# Editing a nanobody against UPF0223 protein UAS_00850

The target was the Enterococcus UPF0223 protein UAS_00850: MQEYQYPLDLDWSTSEMVVVMKMWEVLEAANEEGVQVADFLQAYQKFKEVVPAIGEERRLGREFEKSSGYSLYHTVKAVKEQGTGRFKMGGETKKGRKK

The starting nanobody, numbered sequentially along its chain, was: QVQLVESGGGLVQAGGSLRLSCAVSGRTFDIFIYGWFRQAPGKEREFVAGIFVDLRSTYVADSAKGRFTISRDNAKNSVYLQMDSLKPEDTALYYCAALRRDPSSRPVKPENYDYWGQGTQVTVSS

Co-folded model of the target and the binder:
């Protein structure tokens, strides 16, 4: 059986869960094979519509980092600093898909 | 329709383990989430854990985090709840439930689930 450890909140609707899961997918891609900046920022914009409070965003980001090793905060910052094109964090892949 | 039948409940000492099973049959093509709920006497039914069919993701309520694991075996059409480090406060009737795909539904809300099993009793003695 495949296992994912994507952070979720049970108060979300199913459509909100799908939006947030897309955020985790592009975050993984940005830290692994790379991702288009536009696709990442679009997913992040939709994610912020579901998770507007920075405290909750930080909590979810730390939870994802525990399982993946990938930082939401640092990745978002780096993607925004690049601004366009294809982004890959650091060029290193540190994530273990879990368990 | 979908039918859900729980099994595996029983009496266990605190600190022990149980594995609940939920046998699933019927037309399951539009099921989005299989969930486990529990209801202790005098309390409302509460969400324990869920497995998302299309998203390959699971969730466990805070009260059970680190102790309970939900899993699914498609070949056996079954959903499982592995319960470890059991506490007396885990004593409850445990239900398997299935949520059909609906964009506006909230998975934590038992009233949104379309199909329910009859429940299996878990009793944890101190």
């Amino acid at each position: 059986m495949q296992e994912y450890q994507y952070p979720l909140d049970l108060d979300w609707s199913t459509s909100e869960m799908v939006v947030v899961m897309k955020m985790w997918e592009v975050l993984e891609a940005a830290n692994e094979e790379g991702v288009q900046v536009a696709d990442f920022l679009q997913a992040y914009q939709k994610f912020k519509e579901v998770v507007p409070a920075i405290g909750e965003e930080r909590r979810l980001g730390r939870e994802f980092e525990k399982s993946s090793g990938y930082s939401l905060y640092h990745t978002v910052k780096a993607v925004k600093e690049q601004g366009t094109g294809r982004f890959k964090m650091g060029g290193e892949t540190k994530k273990g898909r879990k368990k | 329709q979908v039918q859900l039948v729980e099994s595996g409940g029983g009496l266990v000492q605190a600190g022990g383990s149980l594995r609940l099973s939920c046998a699933v049959s019927g037309r399951t093509f539009d099921i989005f989430i299989y969930g486990w709920f529990r209801q202790a006497p005098g309390k409302e039914r509460e969400f324990v854990a869920g497995i998302f069919v299309d998203l390959r993701s699971t969730y466990v309520a805070d009260s059970a985090k680190g102790r309970f694991t939900i899993s699914r075996d498609n070949a056996k059409n079954s959903v499982y709840l592995q319960m470890d480090s059991l506490k007396p406060e885990d004593t409850a009737l445990y239900y398997c439930a299935a949520l059909r795909r609906d964009p506006s539904s909230r998975p934590v809300k038992p009233e949104n689930y379309d199909y329910w099993g009859q429940g299996t009793q878990v009793t944890v003695s101190s």

All structures and outcomes here came from computational prediction and may not reflect real binding.

## The binder's loops around target T14

The first mutant combined F32Y and D102L. Binder F32 had rested against target T14, and the backbone of binder D102 had hydrogen-bonded to the same residue. The predicted effect was to reduce binding relative to the starting design. No reliable pose emerged, so contacts could not explain the loss.

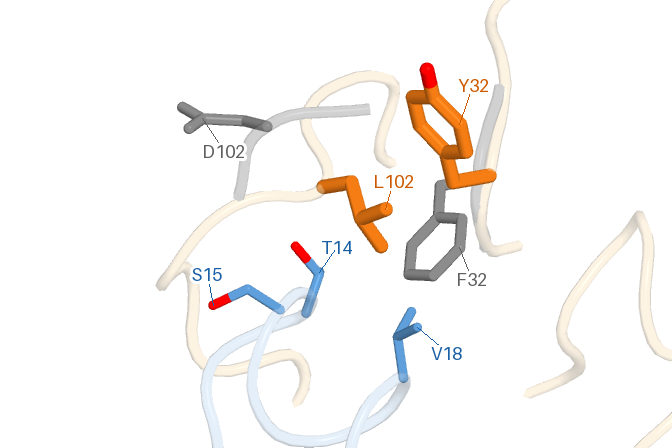
F32Y and D102L are overlaid on the earlier pose near target T14, S15 and V18, with old side chains gray, new ones orange and target residues blue. In every panel, a dashed line is a polar contact in that particular model; the description keeps to bonds found in a majority of the models.

L99Y and P103I both altered CDR3. Binder L99 had grazed target T14, while binder P103 had made backbone hydrogen bonds to target S13, T14 and S15. The pair produced looser predicted binding, and the starting sequence remained the working design. The pose was uncertain, though losing proline's rigidity may have unsettled the loop.

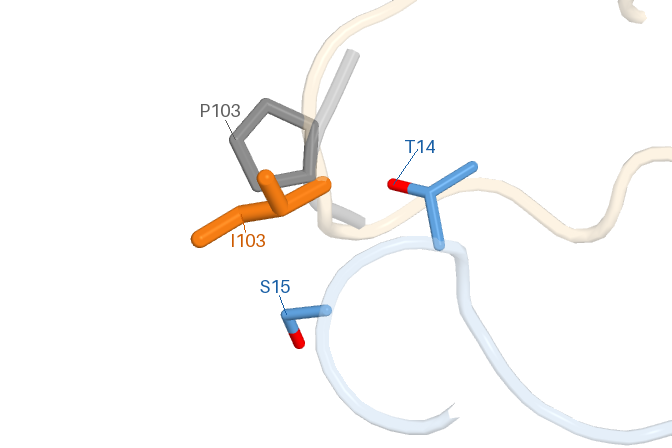
P103I is shown beside target T14 and S15.

Next came Y59F and R106I. Binder Y59, in CDR2, had lain against target L8 and L10. Binder R106 had touched target D11, hydrogen-bonded to its backbone and formed a salt bridge with target E16. According to the prediction, this mutant held the target better, and it became the working design. F59 kept both leucine contacts, and I106 met target W12 and S13. Binder F32 gained target V18, while binder F52 exchanged target L8 for M21. Removing a hydroxyl beside leucines plausibly helped, but neither edit was tested alone.

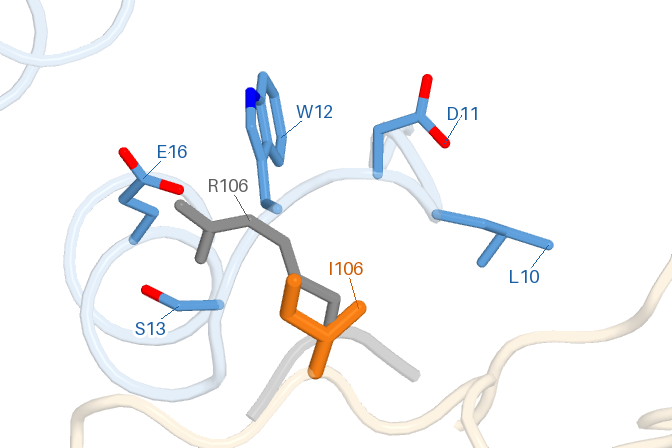
R106I is shown with target D11, W12, S13 and E16.

S105A changed a CDR3 residue whose backbone had hydrogen-bonded to that of target T14. Its effect was to improve predicted binding, and it was carried forward. The bond persisted, so the contacts offered no explanation. Alanine may have favored the local loop shape, or avoided the cost of stripping water from a hydroxyl.

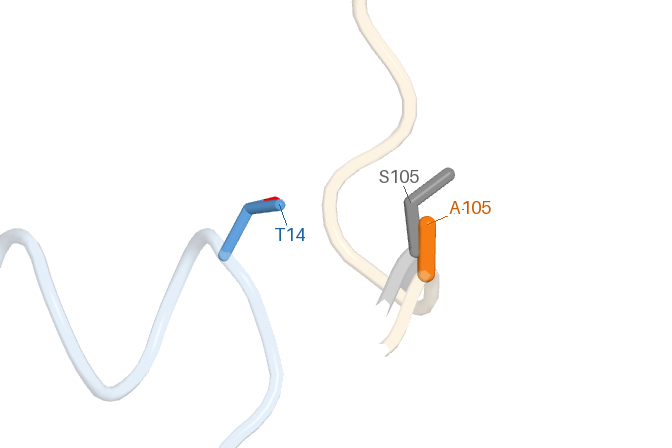
S105A is shown next to target T14.

## CDR3 and the contact with target Q5

T58Q and D102Y changed two hydrogen-bonding residues: binder T58, in CDR2, had bonded to target Q5, and the D102 backbone to target T14. Compared with the working design, they produced far looser predicted binding. The complex could not be placed with confidence. Both bulky replacements of D102 had now accompanied losses, although each came with another edit.

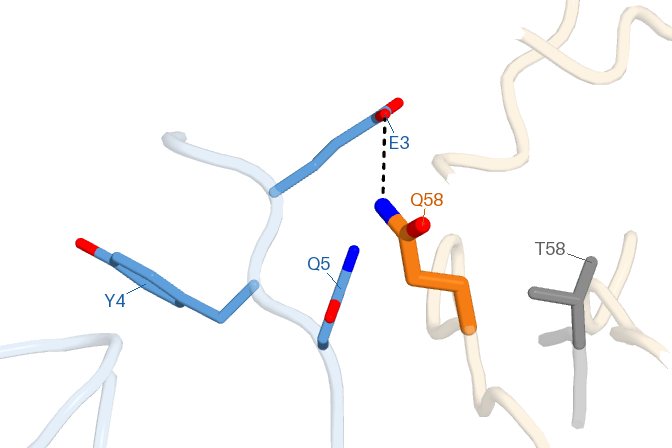
T58Q is shown with target E3, Y4 and Q5.

P103V and A105Y altered binder residues whose backbones had bonded to the target's S13 to S15 stretch. In the prediction, the mutant was much worse at holding the target. Y105 still bonded to target T14, but V103 kept only its T14 bond. Binder F32 lost its contacts, and binder K65 lost a salt bridge to target E63. New hydrogen bonds from binder S104 to target S13 and S15 suggested that the loop had shifted.

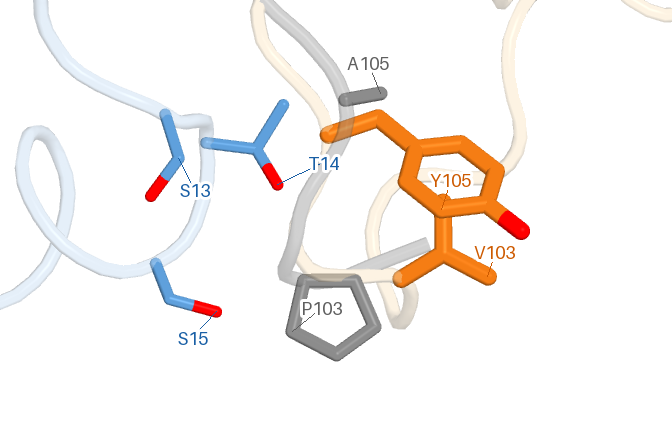
P103V and A105Y are shown along target S13, T14 and S15.

T58K was paired with P107N. Binder T58 had bonded to target Q5, and the ring of binder P107 had sat against target T14 and M17. The modelled effect was a large drop in binding. There was no trustworthy pose, but polar, more flexible asparagine may have been a poor substitute for a ring lying on methionine.

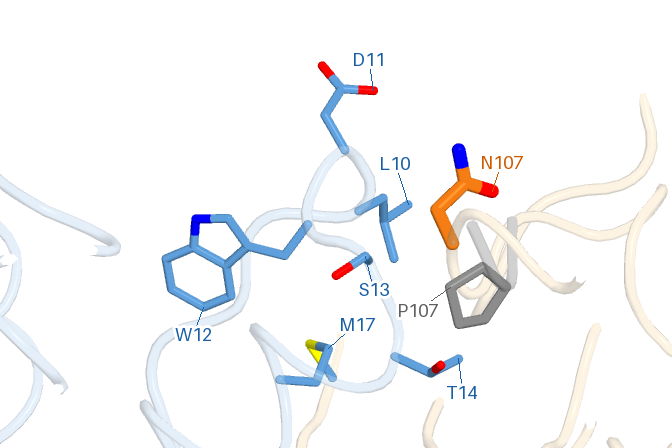
P107N is shown near target W12, S13, T14 and M17.

S104T and A105G changed neighbors in CDR3. S104 had only brushed target S13 and T14, while A105 had supplied a backbone bond to T14. Together they produced much looser predicted binding. Those contacts survived, and binder S57 even gained target Y6, so the contacts did not account for the result. Glycine may have made the loop costlier to order on binding.

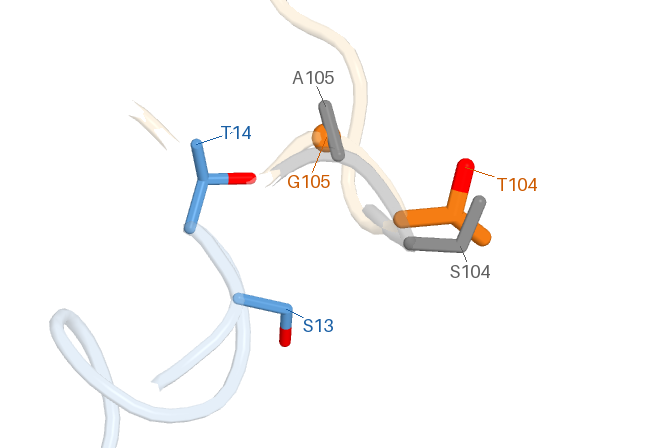
S104T and A105G are shown beside target S13 and T14.

P103H alone replaced the binder proline that had bonded to target S13, T14 and S15. According to the prediction, it made the binder worse at holding the target. Histidine kept the backbone bonds to T14 and S15 but lost the one to S13. Proline probably served to position the backbone, an example of a side chain mattering where the backbone makes the bonds.

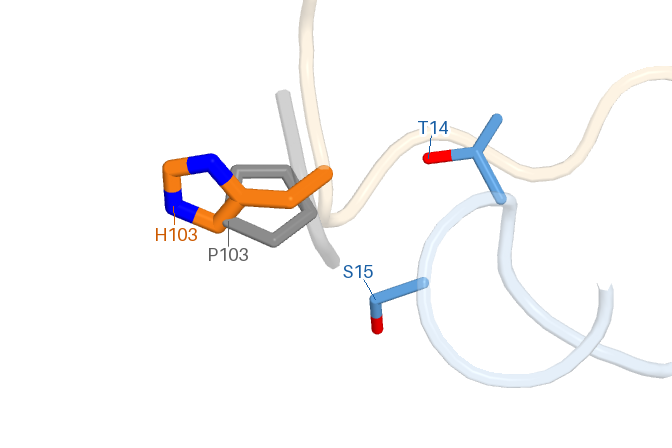
P103H is shown with target T14 and S15.

## The target surface from L8 to M21

L55K and A105L followed. Binder L55, in CDR2, had touched target M21, and binder A105 had bonded to target T14. Their predicted effect was to reduce binding sharply, leaving no dependable pose. A charge beside methionine, crowding at binder position 105, or both could have been responsible.

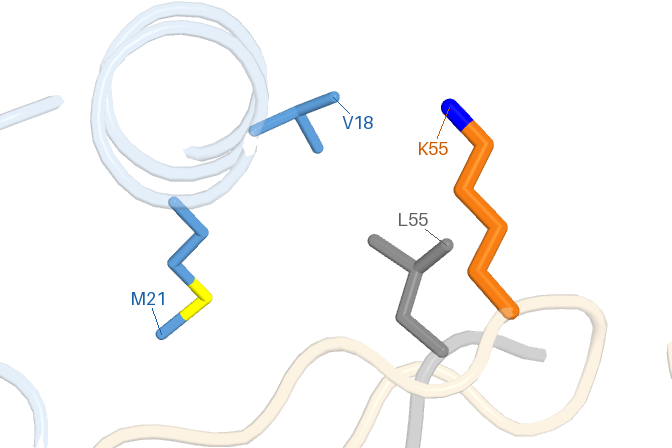
L55K is shown near target V18 and M21.

F59L and P107G each removed a ring. Binder F59 had covered target L8, L10 and M17, and binder P107 had met target T14 and M17. The mutant gave far looser computed binding. Its placement was uncertain, but smaller side chains and a freer backbone would likely have covered this nonpolar patch less well.

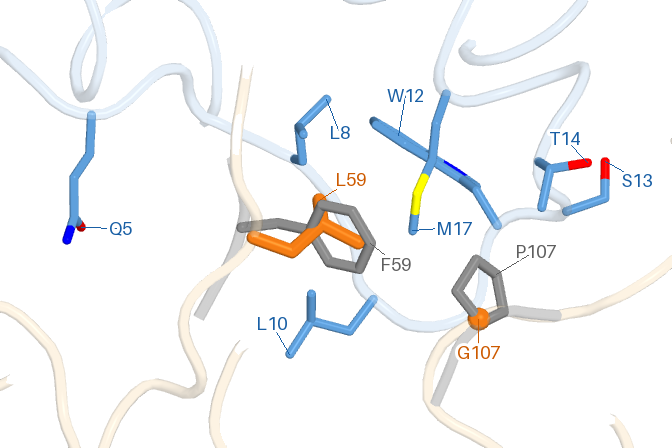
F59L and P107G are shown with target L8, L10, T14 and M17.

I106G removed a binder side chain that, in the working design, had only light contact with target L10 through S13. The prediction made this mutant much worse at holding the target, with no clear pose. Since both arginine and isoleucine had supported a bound loop, glycine's flexibility was a likelier cause than the loss of any particular contact.

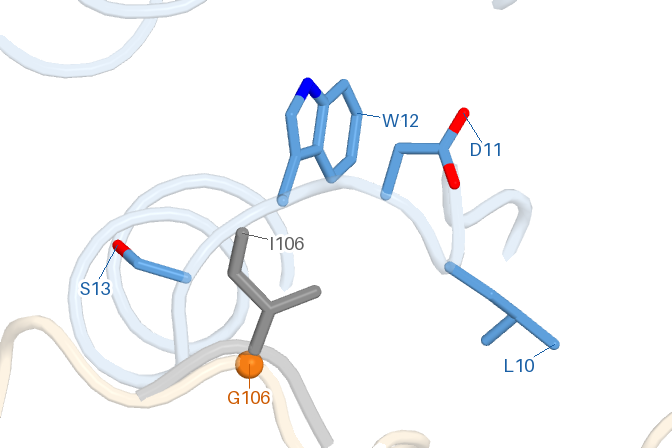
I106G is shown beside target L10, D11, W12 and S13.

F52I and L55F moved an aromatic ring within CDR2. Binder F52 had pressed on target M17 and M21, and binder L55 on M21. The net effect was to reduce predicted binding. F55 reached target V18, M21, K22 and E25, but I52 lost target M17. Wider contact along the helix apparently did not make up for that loss.

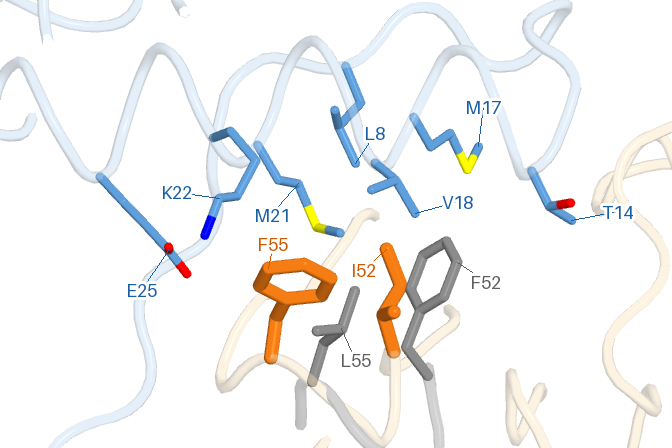
F52I and L55F are shown with target M17, V18, M21, K22 and E25.

L55F was then combined with P107R, changing the binder leucine on target M21 and the binder proline on target T14 and M17. This produced far looser predicted binding and no reliable pose. Every replacement of P107 had accompanied a large loss, which implicated the proline without isolating it.

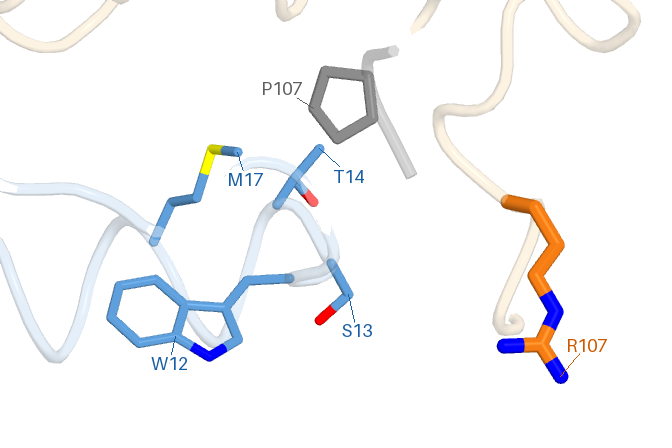
P107R is overlaid on the earlier pose near target W12, S13, T14 and M17.

F32M and V108T came together. Binder F32, in CDR1, had touched target T14 and V18, and binder V108 had rested on target L10. According to the prediction, the mutant held the target better, and it became the working design. M32 kept only T14, while T108 stayed against L10 and added a hydrogen bond to its backbone. Binder I106 gained target D11, and binder F47 lost target L10. Threonine offers a hydroxyl on a valine-like shape, which may explain the gain, though F32M could also have contributed.

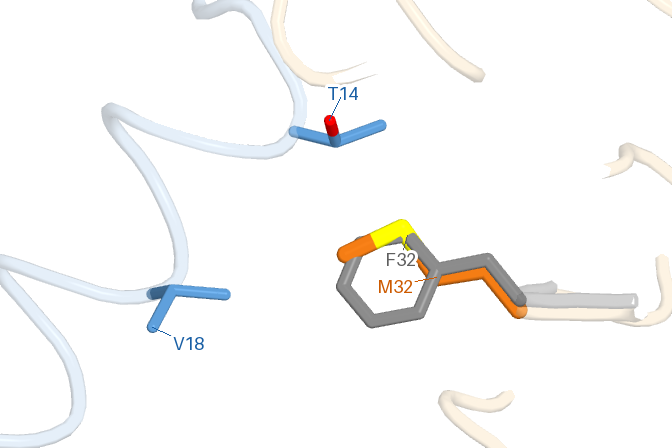
F32M is shown beside target T14 and V18.

## CDR2 around target M21

R56G and S57T changed adjacent binder residues. R56 had no consistent target contact in the working design, and S57 had touched target M21. Their effect was to improve predicted binding, and both were kept. G56 likewise made no stable contact, while T57 touched both target Y6 and M21. Threonine's extra methyl may have filled space between them, and glycine may have eased the loop's turn.

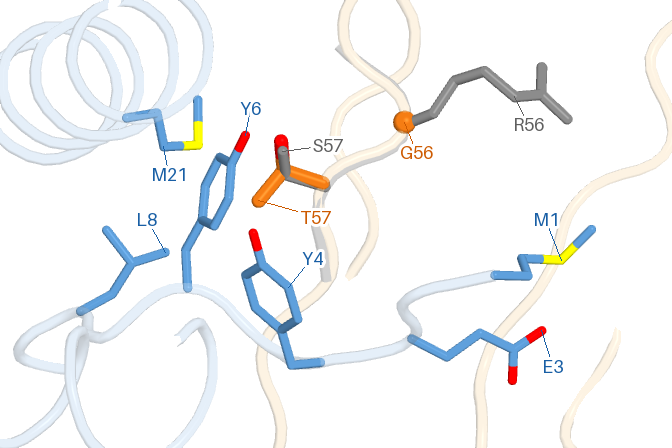
R56G and S57T are shown with target Y4, Y6, L8 and M21.

F52I was tried alone, replacing a binder ring that by then lay across target M17, V18 and M21. It produced far looser predicted binding than the working design. I52 kept V18 and M21 but again lost M17. Despite some new contacts elsewhere, binder T58 lost its bond to target Q5, and binder D102 and P103 lost theirs to target T14. The ring probably helped seat both CDR2 and CDR3.

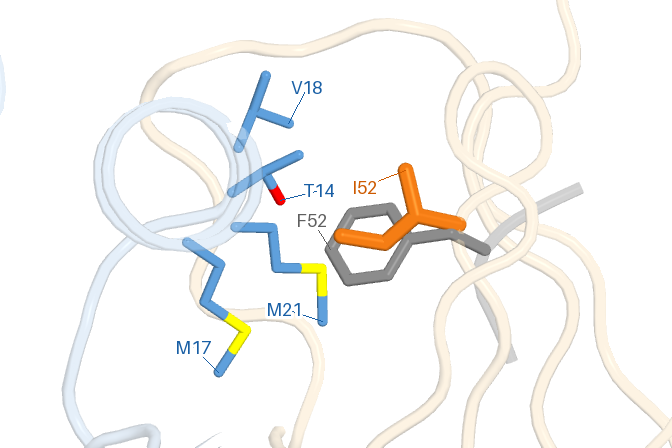
F52I is shown with target T14, M17, V18 and M21.

## The whole interface

The best design carried F32M, R56G, S57T, Y59F, S105A, R106I and V108T. It was predicted to bind far better than the starting design, with a confidently modelled interface.

Its sequence was: QVQLVESGGGLVQAGGSLRLSCAVSGRTFDIMIYGWFRQAPGKEREFVAGIFVDLGTTFVADSAKGRFTISRDNAKNSVYLQMDSLKPEDTALYYCAALRRDPSAIPTKPENYDYWGQGTQVTVSS

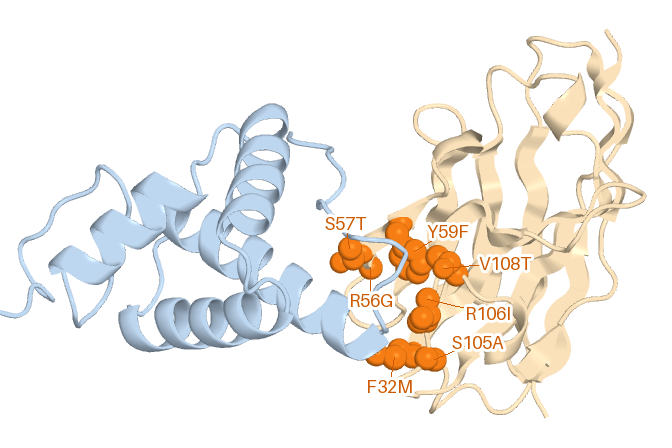
The final complex is shown with the target pale blue, the binder pale orange and side chains that differ from the start as orange spheres.

The predictions favored nonpolar cover for target L10, M17, V18 and M21, supplied by aromatic rings at binder positions 52 and 59, leucine at 55 and proline at 107. They also favored a firmly shaped CDR3, with binder D102, P103 and a small A105 presenting their backbones to target S13 through S15. Threonines suited binder positions 57, 58 and 108, where they packed or hydrogen-bonded against target loops. Binder M32, G56 and I106 belonged to favorable pairs, so their separate value remained unknown.

The clearest edits to avoid, each predicted to weaken binding by itself, were F52I, P103H and I106G. Paired edits argued more tentatively against replacing binder P107, adding bulk at 102, placing glycine or a large residue at 105, lengthening the side chain at 58, or putting a charge at 55.